Nanobody variants against an SRPBCC family protein from Nisaea

The surface this nanobody covers on its target, an SRPBCC family protein from Nisaea, is a helix of mixed charged and hydrophobic residues, bordered by strands and loops. Nobody has measured binding here: all structures and outcomes are computed predictions.

Target sequence: MATVDMSVKLAAPAADVWAVVGDFLNIHQWHPAVDRIEAIGAGGIRRVHSGNGGPVFDEVQLERDDEGRRMRYAIVGKPFPMENYSAWMSVEDSDGGSIVRWHSAFAPDEGAEEKAAGIVKFIYKSGFDALLERFGAG

Starting nanobody: EVQLVESGGGLVQPGGSLTLSCAASGSTSDIDYTAWYRQAPGKKRELVAGINTAGFTFYMDSVKGRFTISRDNAKNSVYLQMNSLRAEDTAVYYCAADIDTGPYWLYWGQGTLVTVSS

Numbering runs sequentially along each chain, not by an antibody scheme.

What does Y104→F, in the binder's CDR3, do? The design ranks worse than the start. Y104 lies against target V8, K125, F128, D129 and L132, hydrogen-bonds to D129, and pairs its backbone with target S7. Phenylalanine lacks the hydroxyl, and this variant has no reliable pose.

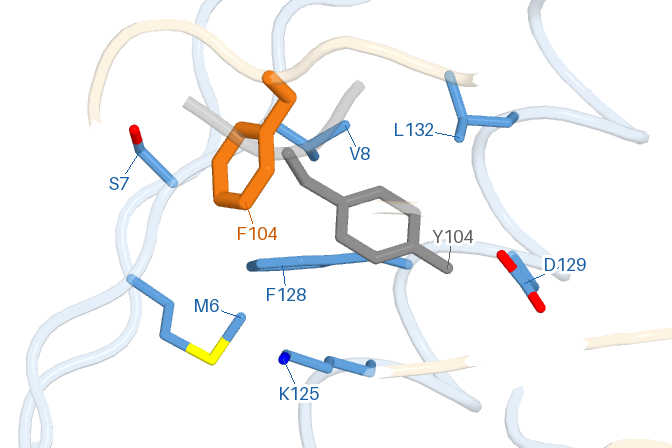
Y104→F overlaid on the earlier pose, with the old side chain gray, the new one orange and target residues, including D129, blue. Here and below, any dashes link polar atoms that lie close in one sampled model; some don't hold up in repeat predictions, and the text doesn't count them.

How does F58→D in CDR2 fare? It underperforms the start in silico. F58 rests on target P32, F122 and S126, whereas the aspartate variant cannot be placed confidently. A small, charged group probably suits this largely nonpolar patch poorly.

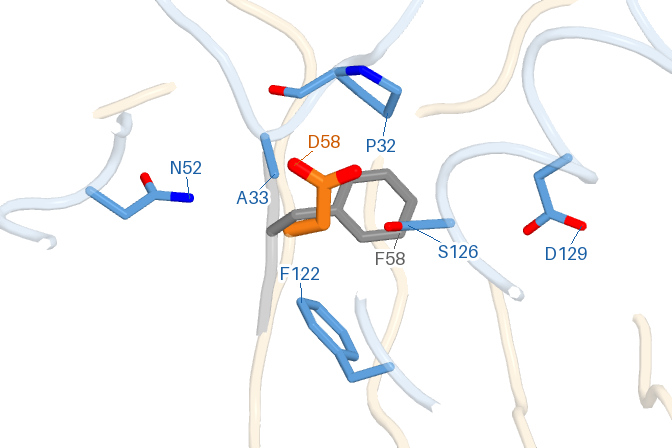
F58→D overlaid on the earlier pose, near target P32, F122 and S126.

What follows from I99→T in CDR3? The modelled interaction gets weaker, and the pose becomes uncertain. I99 has no consistent contact with the target, so contacts do not explain this result.

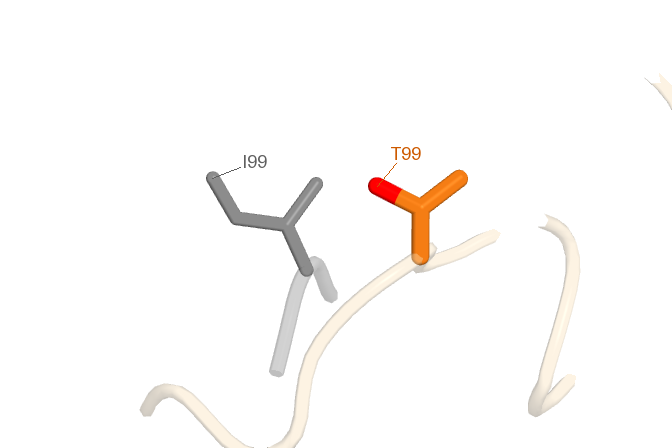
I99→T, with no target residue close enough to draw.

Where does D100→I, also in CDR3, rank? Worse than the start. D100 forms salt bridges with target K121 and K125. Isoleucine cannot pair with either lysine, which may be why no dependable pose emerges.

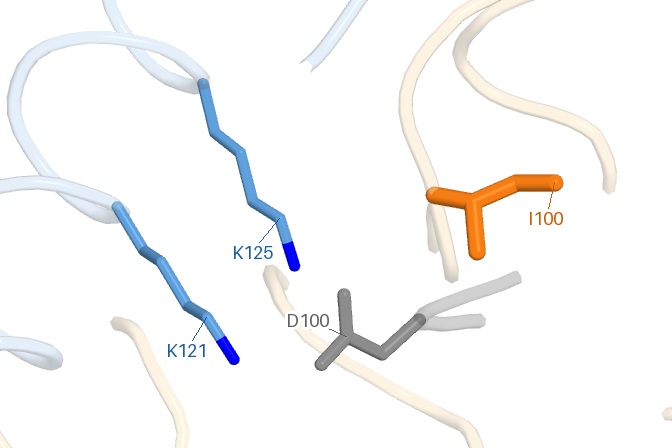
D100→I overlaid on the earlier pose, beside target K121 and K125.

What about L106→H, further along CDR3? By the model, it is less likely to bind, so the start remains the running best. L106 only grazes target D129, and the more polar histidine leaves the pose unresolved. So faint a contact explains little.

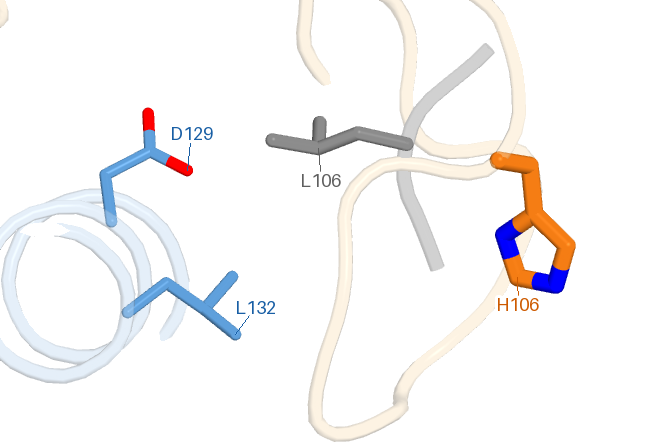
L106→H overlaid on the earlier pose, near target D129 and L132.

How does F56→L in CDR2 compare? It ranks better and becomes the running best. Both side chains sit against target I119 and F122. The smaller leucine may fit this hydrophobic spot more comfortably, though the unchanged partners offer no clear explanation.

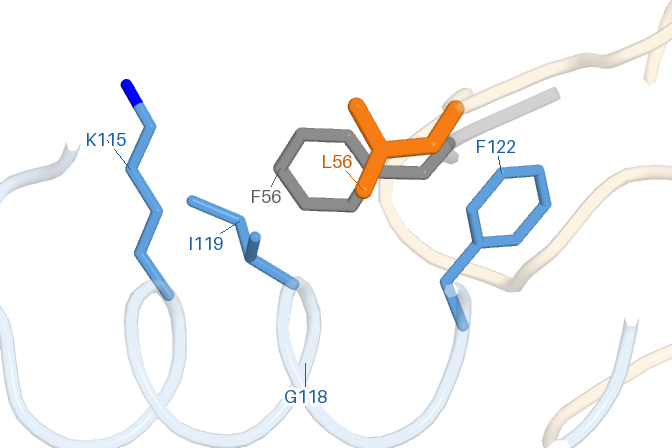
F56→L beside target I119 and F122.

With L56 in place, what does Y104→F do? It ranks far worse than the running best. The hydroxyl that bonds to target D129 is again removed, and again the pose is uncertain, suggesting that this design relies on that bond.

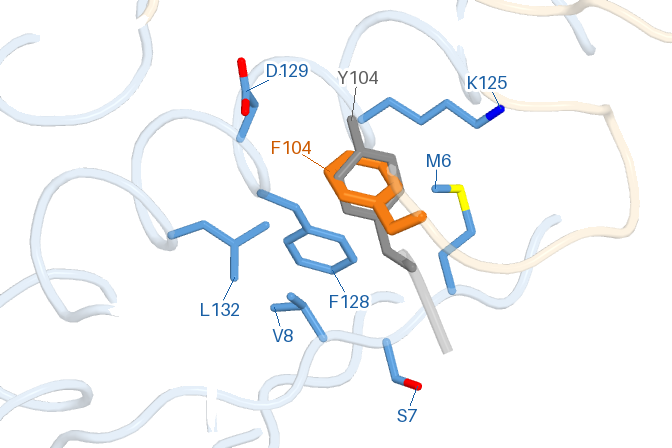
Y104→F among target V8, K125, F128, D129 and L132.

What comes of G50→I in CDR2? The modelled interaction gets much weaker. G50 just brushes target F122, and the variant finds no convincing placement. A branched side chain may crowd a space where glycine lets the helix approach.

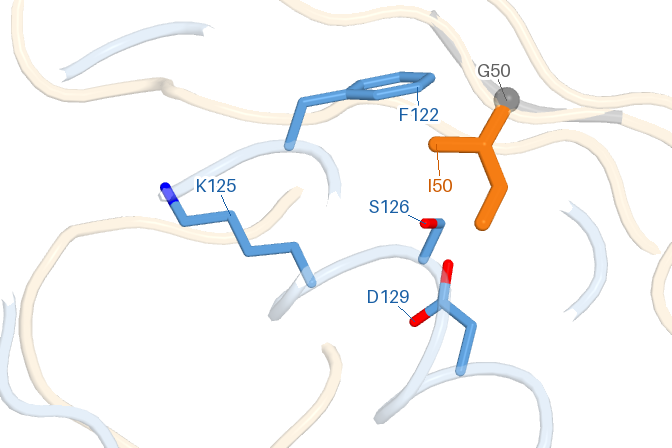
G50→I overlaid on the earlier pose, near target F122 and S126.

How does D100→R in CDR3 perform? It underperforms badly in silico, with no trustworthy pose. Arginine puts a positive charge where aspartate pairs with target K121 and K125. Together with the isoleucine round, this points to a need for negative charge here.

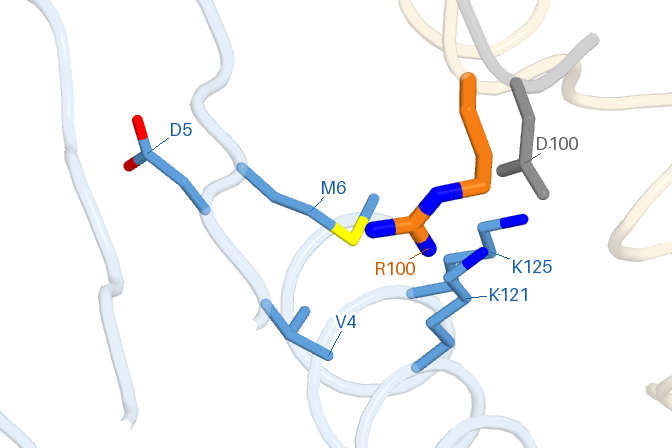
D100→R overlaid on the earlier pose, near target D5, K121 and K125.

What is the effect of P103→E in CDR3? The design is more likely to bind, by the model, and the change is kept. Proline skims target S7 and K9, while glutamate settles against K9, plausibly helped by their opposite charges. Binder G102 also gains a backbone hydrogen bond with target S7, and binder K44 bonds to the backbone of target E133.

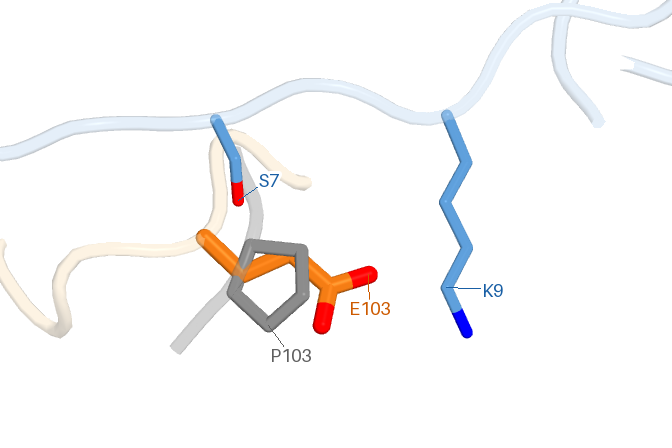
P103→E beside target S7 and K9.

Where does A54→F in CDR2 land? It ranks far better and is carried forward. Alanine makes no lasting contact, but phenylalanine reaches target E114, K115 and G118, probably covering more of the helix where glycine leaves room. Binder T57 also gains a hydrogen bond to target N52.

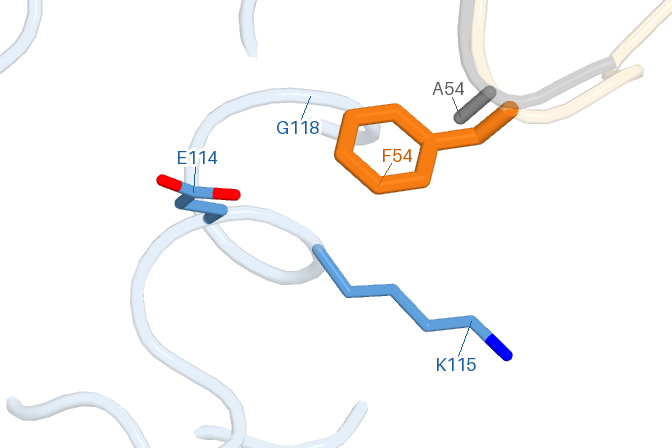
A54→F with target E114, K115 and G118.

And F54→Q at the same position? The ranking is about level, so F54 stays. Glutamine trades the ring's packing for a hydrogen bond to the backbone of target E114. Binder L47 loses contact with target A130, and binder T57 with target N52. The new bond may offset these losses.

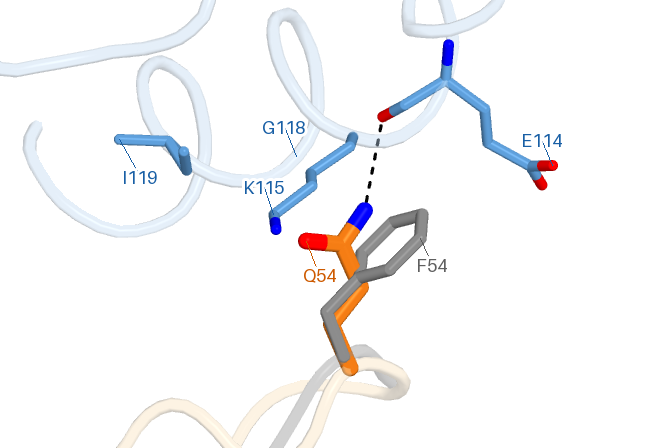
F54→Q near target E114, K115, G118 and I119.

With L56, E103 and F54 present, what does Y104→F do? It outperforms the running best in silico and replaces it. F104 gives up the hydrogen bond to target D129 and contact with target M6, but retains the other packing and the backbone bond to target S7. Binder Y37 now meets target E133, and binder L106 meets target L132. Perhaps the contacts added in intervening rounds hold the pose well enough to make the hydroxyl dispensable.

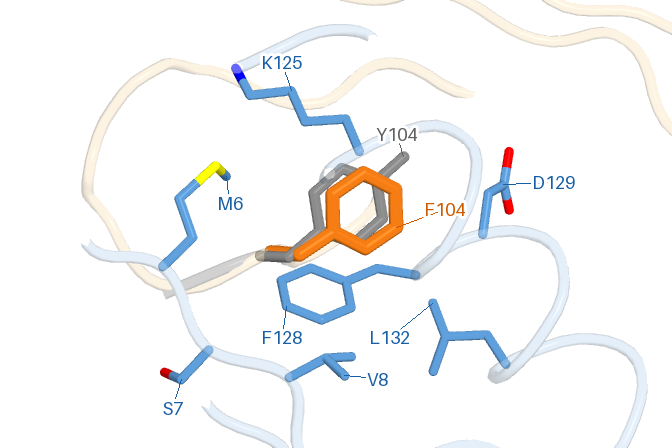
Y104→F among target M6, S7, V8, F128, D129 and L132.

What happens with E103→D in CDR3? The modelled interaction stays much the same, and E103 is retained. The shorter acid exchanges packing against target K9 for a hydrogen bond to target S7, while binder D32 gains packing against target K125, apparently an even trade.

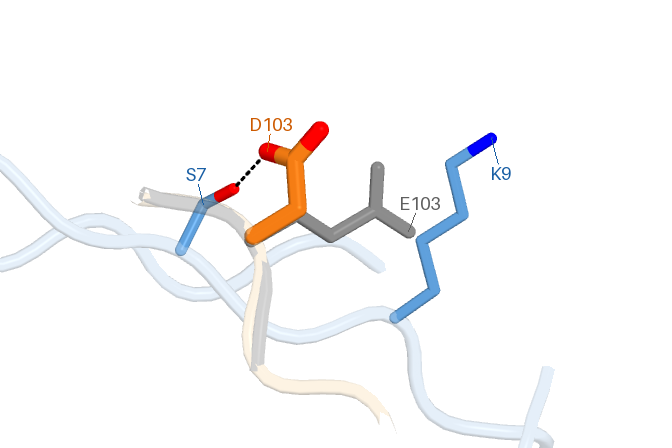
E103→D beside target S7 and K9.

How does F54→Y in CDR2 turn out? It roughly ties with the running best, which keeps F54. Tyrosine still lies against target E114 and G118 but loses K115, and its hydroxyl brings no evident benefit.

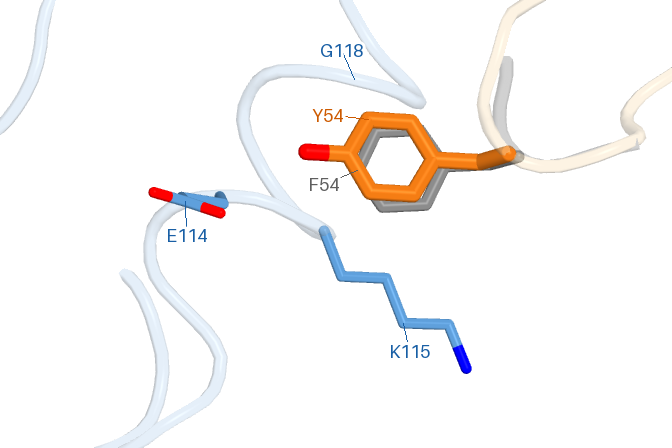
F54→Y with target E114, K115 and G118.

The best design overall combines A54→F, F56→L, P103→E and Y104→F. It ranks far better than the start, and its interface is predicted with confidence.

Final sequence: EVQLVESGGGLVQPGGSLTLSCAASGSTSDIDYTAWYRQAPGKKRELVAGINTFGLTFYMDSVKGRFTISRDNAKNSVYLQMNSLRAEDTAVYYCAADIDTGEFWLYWGQGTLVTVSS

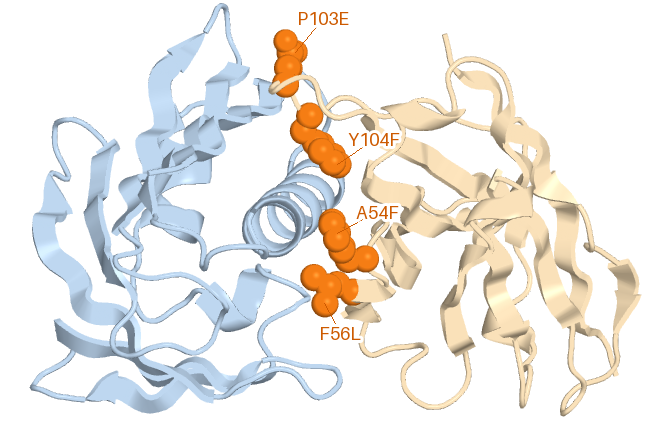
The whole final complex, target pale blue and binder pale orange, with side chains that differ from the start as orange spheres.

The predictions favor a binder that matches both the charges and the hydrophobic patches of the target helix. Binder D32, D98 and D100 pair with target K125, and D100 also with K121. Around target F122, the preferred binder residues are leucine at 56 and phenylalanine at 58, while binder Y33 and Y37 hydrogen-bond to target D129. Binder position 54 does best with a side chain that reaches the helix, with phenylalanine, tyrosine and glutamine ranking alike.

Along the target strand, the predictions favor backbone pairing with S7, either acid at binder 103, and an aromatic ring at binder 104. The choice of ring depends on context: tyrosine in the earlier designs, phenylalanine once the other changes are present. In the backgrounds tested, the binder substitutions to avoid are isoleucine at 50, aspartate at 58, threonine at 99, histidine at 106, and a hydrophobic or positive residue in place of the acid at 100.